The target was the translationally controlled tumor protein homolog of a sordariomyceta fungus, possibly a single domain of the full protein. Its binding site was formed largely by loops and strands, including a long loop rich in acidic residues and glycine.

Target sequence: MIIYKDIITGDEIISDSYDLKEVDGAVYEVDCAMITLGAVEVNTGANASAEEAEEGVEDGAVQVNNVVNSFRLNSTQFDKKSYLSHLKTYMKKVKEALKAKEAPEETITAFEKGAQAYAKKIVANFKDYDFYIGESMDPDGMVVLMNYREDGVTPFVTVWKHGLVEMKV

The starting design was a 68-residue minibinder of three helices: MDKYLKMAILIGKEAIEYFRDPELKNTLRLKWKISELEFNLQKARKYKDSPEYKEALKLFKELKKLQQ

Predicted starting complex, target first:
Amino acid sequence: MIIYKDIITGDEIISDSYDLKEVDGAVYEVDCAMITLGAVEVNTGANASAEEAEEGVEDGAVQVNNVVNSFRLNSTQFDKKSYLSHLKTYMKKVKEALKAKEAPEETITAFEKGAQAYAKKIVANFKDYDFYIGESMDPDGMVVLMNYREDGVTPFVTVWKHGLVEMKV
Amino acid sequence: MDKYLKMAILIGKEAIEYFRDPELKNTLRLKWKISELEFNLQKARKYKDSPEYKEALKLFKELKKLQQ
Repeated sequence: MIIYKDIITGDEIISDSYDLKEVDGAVYEVDCAMITLGAVEVNTGANASAEEAEEGVEDGAVQVNNVVNSFRLNSTQFDKKSYLSHLKTYMKKVKEALKAKEAPEETITAFEKGAQAYAKKIVANFKDYDFYIGESMDPDGMVVLMNYREDGVTPFVTVWKHGLVEMKV
Repeated sequence: MDKYLKMAILIGKEAIEYFRDPELKNTLRLKWKISELEFNLQKARKYKDSPEYKEALKLFKELKKLQQ
């Protein structure tokens, strides 16, 4: 099993237990699924609702995105200007990290070219994206994108291929 | 502030904005945001007496009523 970590923060982002679809030579797109966590108490009586009102949210089954849950990704927010500012800084940091690891120049060039191509898609469809950051909540790290496939029911995340390092476990 | 509590407030505020947007209002995307809010409130339950928890819980209950 390979865990892919954020090259900047060391956060676990994704693993090879998911099907990683390479797009534009710059990202992996990963289809997600809804899963249920905790005890299934869907027919708990009306008292559960009253207890929720007085004691907060009841401990019970919840539905979560499998990738978000497995890698403890945290929701965050961007507008278009703040995202593009972050992305520019992030791409510079990834490039510097690749150079520090002595990555071939052709890898760095492919990263920059493919990232530009994918970023145009993000900007054109910006309203369709949700944003996540790794478990550390480090603002300098990778922003994981979430969108839906054209079927409107399959969520997928996008992770930056060159912002990942492999850890065999 | 607790990590889960911080997330619950952020997600709750974001989900309210989705509800107000006609394009996002009745989507699976809004449904997932509400589920994430619930998860974070569950994780933050030991802070249930804090003003921040009460704010997030109010957002969650409001969203659940609006889903009906």

In the starting model, binder helix 1 lay along the target loop from Asn74 to Gln77. Helix 2 ran from target Lys127, Asp130 and Tyr148 across strand residues Met34, Leu37, Val62 and Val64, and together with helix 3 it met the acidic loop around target Val57. All structures were computed, and every change in binding described here was a prediction, not a measurement. Each step was made on the current lead, the best design up to that point, and compared with it.

The first step, Leu10Lys/Lys31Glu/Gln42Phe, was predicted to impair binding. Binder Leu10 had rested against target Thr76 and Gln77, and binder Gln42 had hydrogen-bonded to the target backbone at Glu58 and Gly60, whereas Lys31 had no consistent partner. The variant could not be placed reliably on the target. Phenylalanine cannot form the hydrogen bonds of an amide, and lysine brings charge to a packing position, but the effects of the three substitutions could not be separated.

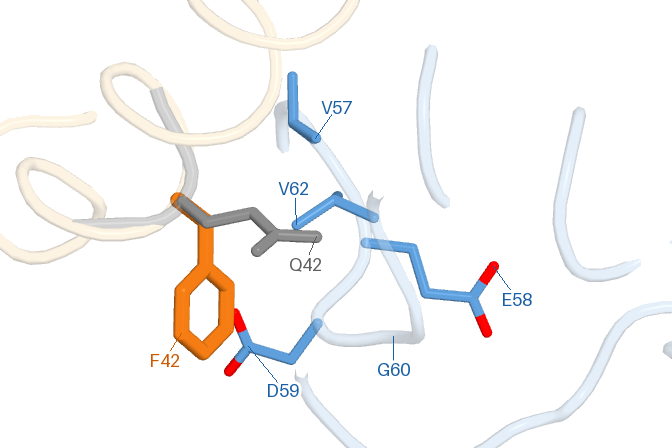
Gln42Phe, with the variant laid onto the earlier pose, showing the old side chain in gray, the new one in orange and target Val57, Glu58, Asp59, Gly60 and Val62 in blue. These views use one predicted model apiece and draw its polar contacts as dashes; the text goes by what most predictions agree on, which may be fewer bonds.

Ser35Glu ranked lower than the starting design. The small serine on binder helix 2 had only grazed target Gln63, and the glutamate variant had no dependable binding pose, so the contacts offered no explanation.

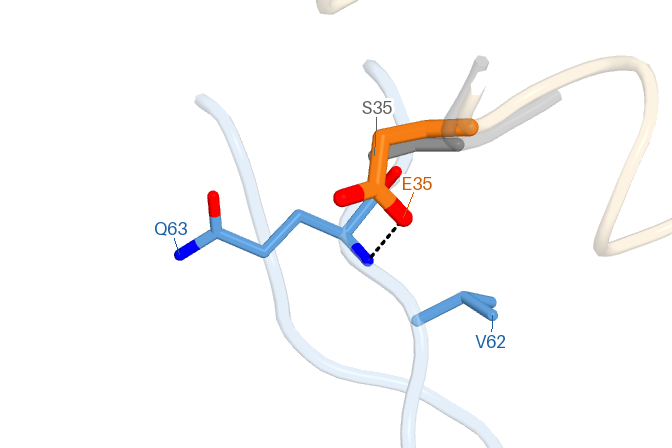
Ser35Glu beside target Val62 and Gln63.

Met7Gln was predicted to improve binding greatly and became the current lead. The methionine on binder helix 1 had lain against target Asn74 and Met137. Glutamine instead contacted target Asn74 and Ser75 and hydrogen-bonded to the Ser75 backbone, suggesting that an amide suited this loop better than a nonpolar side chain of similar length. Elsewhere, binder Arg45 gained a hydrogen bond to the backbone of target Val57, while binder Tyr18 lost its bond to target Asp130.

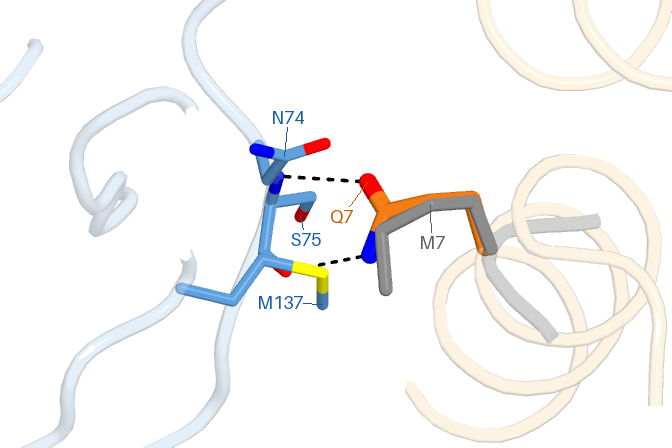
Met7Gln with target Asn74, Ser75 and Met137.

For Lys48Arg, the predicted effect was strongly negative. The lysine, in a binder loop, had formed a salt bridge with target Glu54, and with arginine the binder's placement became uncertain. Because the charge was unchanged, the bulk or geometry of the guanidinium group may have been responsible.

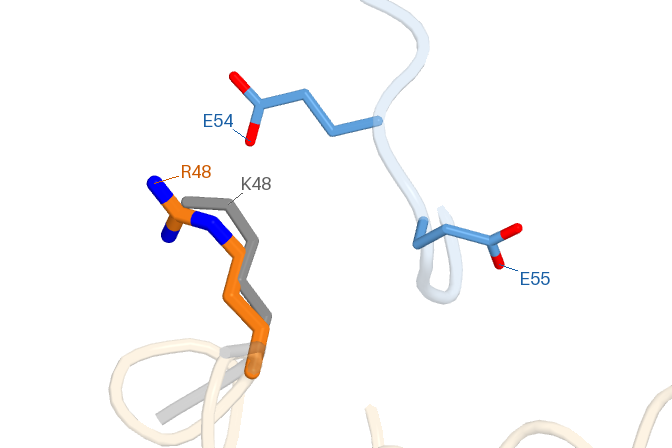
Lys48Arg near target Glu54 and Glu55, with the variant superposed on the earlier pose.

Phe39Tyr gave a better predicted binder and was carried forward. Both rings, projecting from binder helix 2, sat on the hydrophobic patch of target Leu37, Val62 and Val64, and the added hydroxyl had no identified hydrogen-bond partner. Farther away, binder Lys3 gained a hydrogen bond to target Asn74, and binder Tyr18 recovered its bond to target Asp130. The benefit may therefore have been indirect.

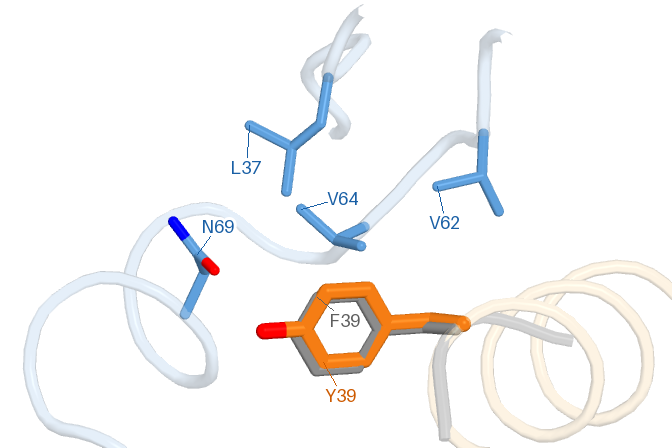
Phe39Tyr among target Leu37, Val62, Val64 and Asn69.

The next step, Glu38Lys, was expected to hurt binding. The glutamate on binder helix 2 had leaned on target Val57 and Val62. Lysine kept only the Val62 contact and added a hydrogen bond to the backbone of target Ala61, while binder Lys3 lost its bond to target Asn74. The losses may have outweighed the new bond.

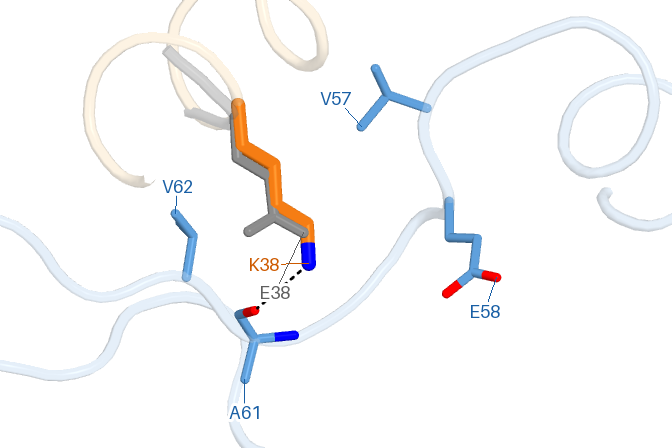
Glu38Lys with target Val57, Glu58, Ala61 and Val62.

Lys3Ser/Leu24Trp/Gln42Tyr ranked far below the current lead, and no reliable complex was obtained. Binder Lys3 had engaged target Asn74 and Met137, which serine was probably too short to reach, and Leu24, in a binder loop, had made no lasting contact. Tyrosine replaced the amide that had bonded to the backbone of target Glu58 and Gly60. Any of these substitutions could have contributed.

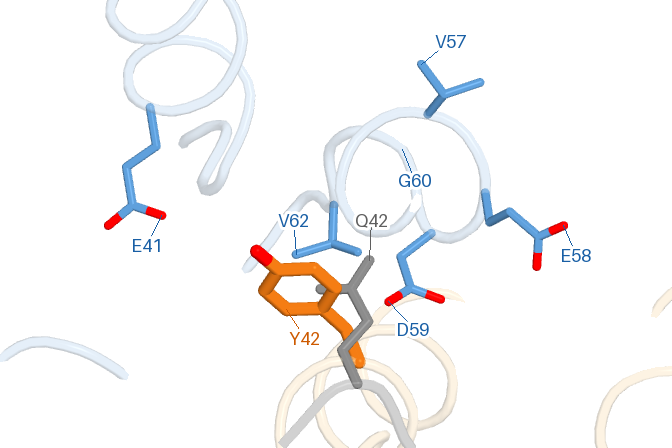
Gln42Tyr with target Glu41, Val57, Glu58, Asp59, Gly60 and Val62.

Trp32Gln/Gln42Tyr/Phe60Arg was predicted to impair binding severely. In the current lead, binder Trp32 covered target Met34, Gln63 and Tyr148, and binder Phe60 met target Val57. The variant, whose position on the target was unresolved, exchanged both rings for polar side chains and again lacked the Gln42 amide. Every variant with an aromatic residue at binder position 42 thus ranked lower, although none isolated that substitution.

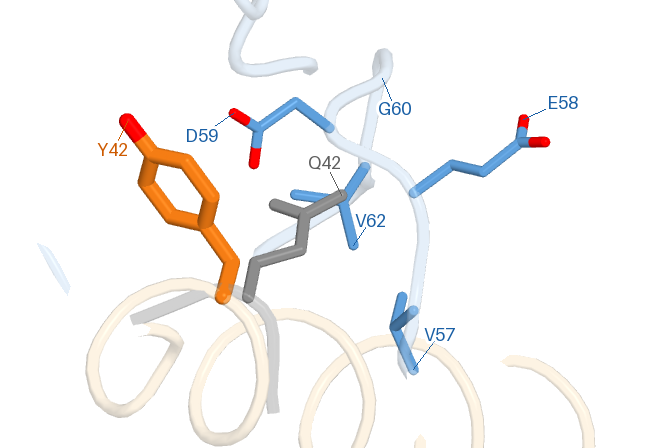
Gln42Tyr near target Val57 to Gly60 and Val62, with the variant laid onto the earlier pose.

Ser35Thr produced a much poorer predicted binder. Serine had only brushed target Val62 and Gln63, whereas threonine pressed against Gln63. Binder Trp32, a helical turn away, lost its contact with target Gln63 and gained one with target Pro155. Hydrogen bonds from binder Lys3 to target Asn74 and from the binder Leu10 backbone to target Gln77 also disappeared. One interpretation was that branching close to the helix backbone disturbed the seating of neighboring residues.

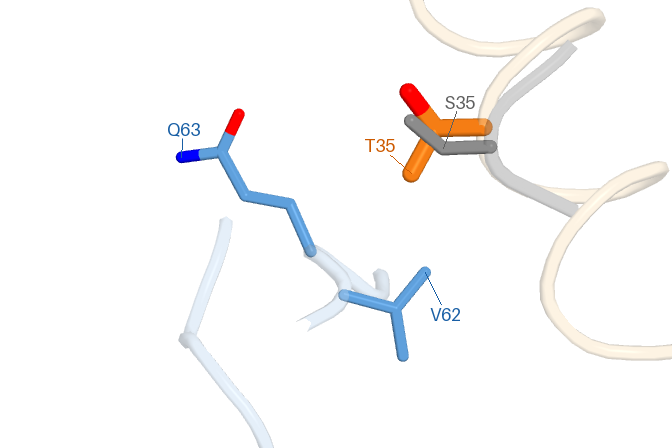
Ser35Thr beside target Val62 and Gln63.

Glu14Gln was expected to help binding, and the variant became the current lead. The glutamate on binder helix 1 had contacted and hydrogen-bonded to target Gln77, but its charge lay close to that of target Asp130. Glutamine preserved the Gln77 interactions, presumably relieved the repulsion, and added a hydrogen bond to the backbone of target Thr76. Binder Tyr18 also settled against target Asp130, and binder Glu36 bonded to target Ser75. In exchange, binder Leu10 lost its interactions with target Gln77, and binder Lys33 its salt bridge with target Asp130.

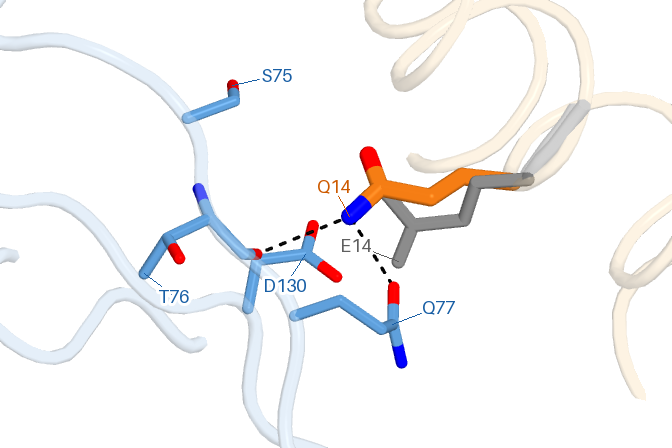
Glu14Gln with target Ser75, Thr76, Gln77 and Asp130.

Glu38Lys was then tried on this new lead, and the predicted effect was negative. Where glutamate had touched only target Val62, lysine also reached target Val57 and Glu58, forming a salt bridge with the latter. These apparently favorable contacts did not account for the lower rank.

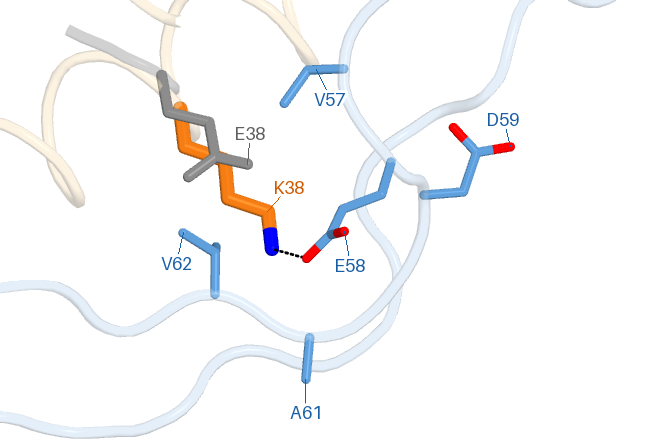
Glu38Lys with target Val57, Glu58, Asp59, Ala61 and Val62.

With Asp21Tyr, the design ranked lower. The aspartate, in the loop after binder helix 1, had formed a salt bridge with target Lys127. Tyrosine found no stable partner, and binder Tyr18 no longer lay against target Asp130. Loss of the charge pair was the simplest explanation.

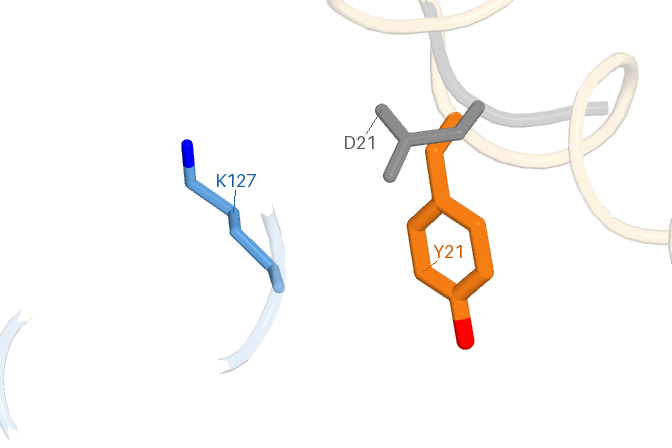
Asp21Tyr near target Lys127.

Leu28Pro/Ser35Glu/Glu38Lys was predicted to improve binding, and all three helix 2 substitutions were retained. Proline kept the contact that leucine had made with target Val153, near the start of the helix, where its rigid ring is most easily tolerated. Binder Glu35 replaced a marginal serine contact with packing against target Gln63 and a hydrogen bond to its backbone. Binder Lys38 kept the contact with target Val62 and added one with Val57, a salt bridge with Glu58 and a hydrogen bond to the Ala61 backbone. Ser35Glu and Glu38Lys had each ranked lower alone, the former in the starting design, and Leu28Pro had not been tried alone. The gain could therefore be assigned only to the combination in this background.

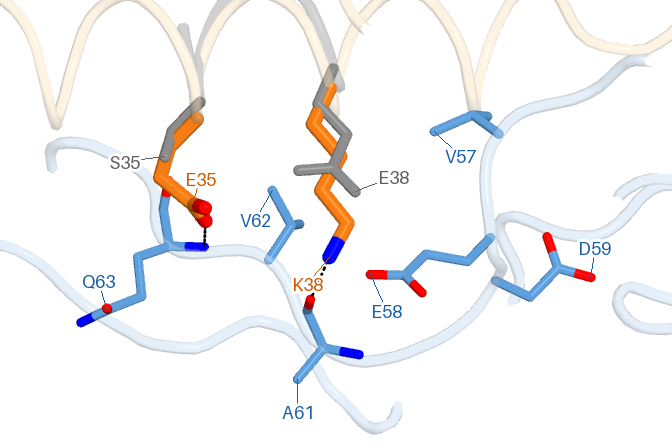
Glu38Lys and Ser35Glu with target Val57, Glu58, Asp59, Ala61, Val62 and Gln63.

Leu10Ile/Tyr53Phe/Leu57Ile was a poorer predicted binder than the current lead. Binder Leu10 had sat against target Ser75 and Thr76, whereas isoleucine scarcely reached Ser75. On binder helix 3, residue 53 exchanged faint contacts with target Gly56 and Val57 for a faint one with Glu55, and residue 57 stayed against target Gly56 and Val57. Binder Glu35 gained contact with target Val62, but binder Lys3 lost its bond to target Asn74. Looser packing of helix 1 was a plausible cause, though not an isolated one.

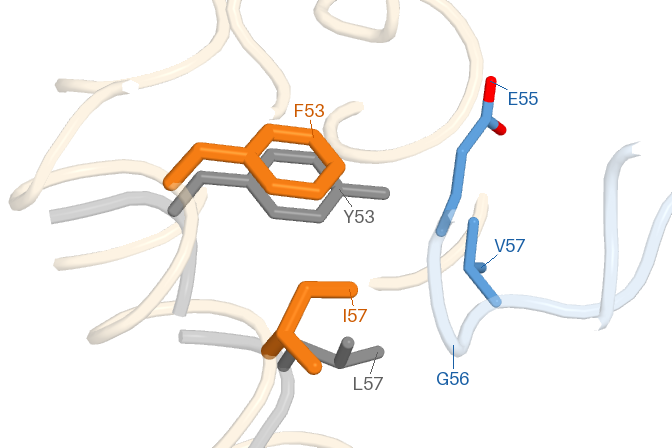
Leu57Ile and Tyr53Phe beside target Glu55, Gly56 and Val57.

Leu41Val left predicted binding essentially unchanged and was not adopted. Either side chain on binder helix 2 contacted target Val57. Binder Tyr39 and Lys43 gained contacts with target Val42, as did binder Glu35 with target Val62, while binder Lys38 lost its salt bridge with target Glu58 and binder Leu57 its contact with target Gly56. These shifts may have offset one another.

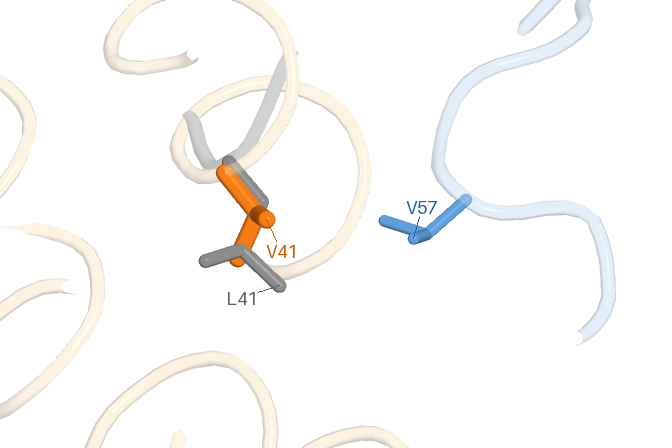
Leu41Val beside target Val57.

Arg29Val was expected to hurt binding. The arginine on binder helix 2 had formed a salt bridge with target Asp130, hydrogen-bonded to the target backbone at Lys127 and Tyr129, and lain against target Asp128 and Tyr148. Valine lacks that reach, charge and side-chain bonding capacity. The modelled binder adopted a different pose, with Val29 against target Ser85 and His86 and its backbone bonded to Ser85, suggesting that the arginine had helped fix the binder's position.

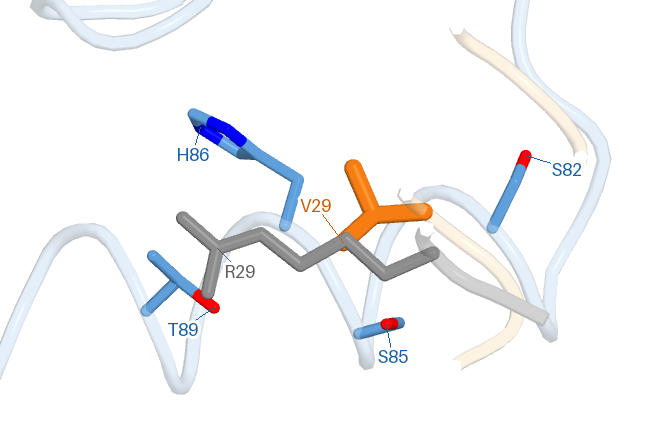
Arg29Val with target Ser82, Ser85, His86 and Thr89, with the old binder laid onto the new pose.

The best design overall carried Met7Gln/Glu14Gln/Leu28Pro/Ser35Glu/Glu38Lys/Phe39Tyr. It was a far better predicted binder than the starting design, and its interface was modelled with confidence.

Final sequence: MDKYLKQAILIGKQAIEYFRDPELKNTPRLKWKIEELKYNLQKARKYKDSPEYKEALKLFKELKKLQQ

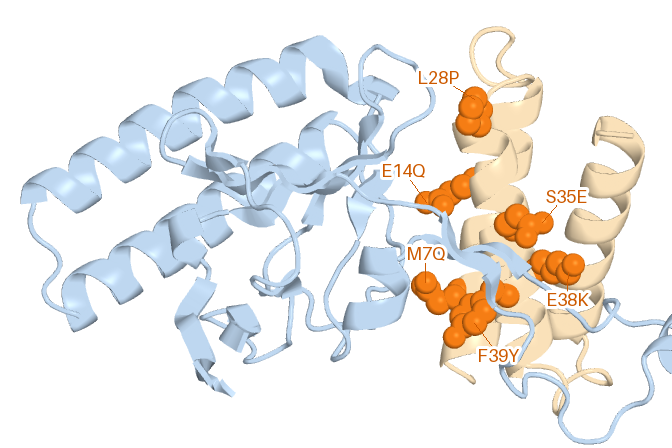
The whole final complex, with the target in pale blue, the binder in pale orange and the side chains that differ from the start as orange spheres.

Taken together, the predictions favored a binder that met the target's loops with hydrogen bonds to their backbone and its strands with aromatic rings. The clearest evidence was for glutamine at binder positions 7 and 14, along target Asn74 to Gln77, and for tyrosine at position 39, over target Leu37, Val62 and Val64. Complementary charges were also preferred, with binder Asp21 opposite target Lys127, binder Arg29 opposite target Asp130, and lysine rather than arginine at binder position 48. Binder Trp32 on target Met34 and Tyr148, binder Gln42 on the acidic loop, and the nonpolar binder residues 41, 57 and 60 around target Val57 also carried the modelled interface. Of these, only position 41 was varied alone, and it accepted leucine or valine. Binder Pro28, Glu35 and Lys38 were favored as a set.

The predictions disfavored an acid at binder position 14, threonine at 35, and uncharged replacements such as tyrosine at 21 or valine at 29. With less certainty, they argued against aromatic residues at 42, polar ones at 32 and 60, and the replacement of Leu10. Neither a conservative substitution nor an added salt bridge was enough in itself to preserve predicted binding.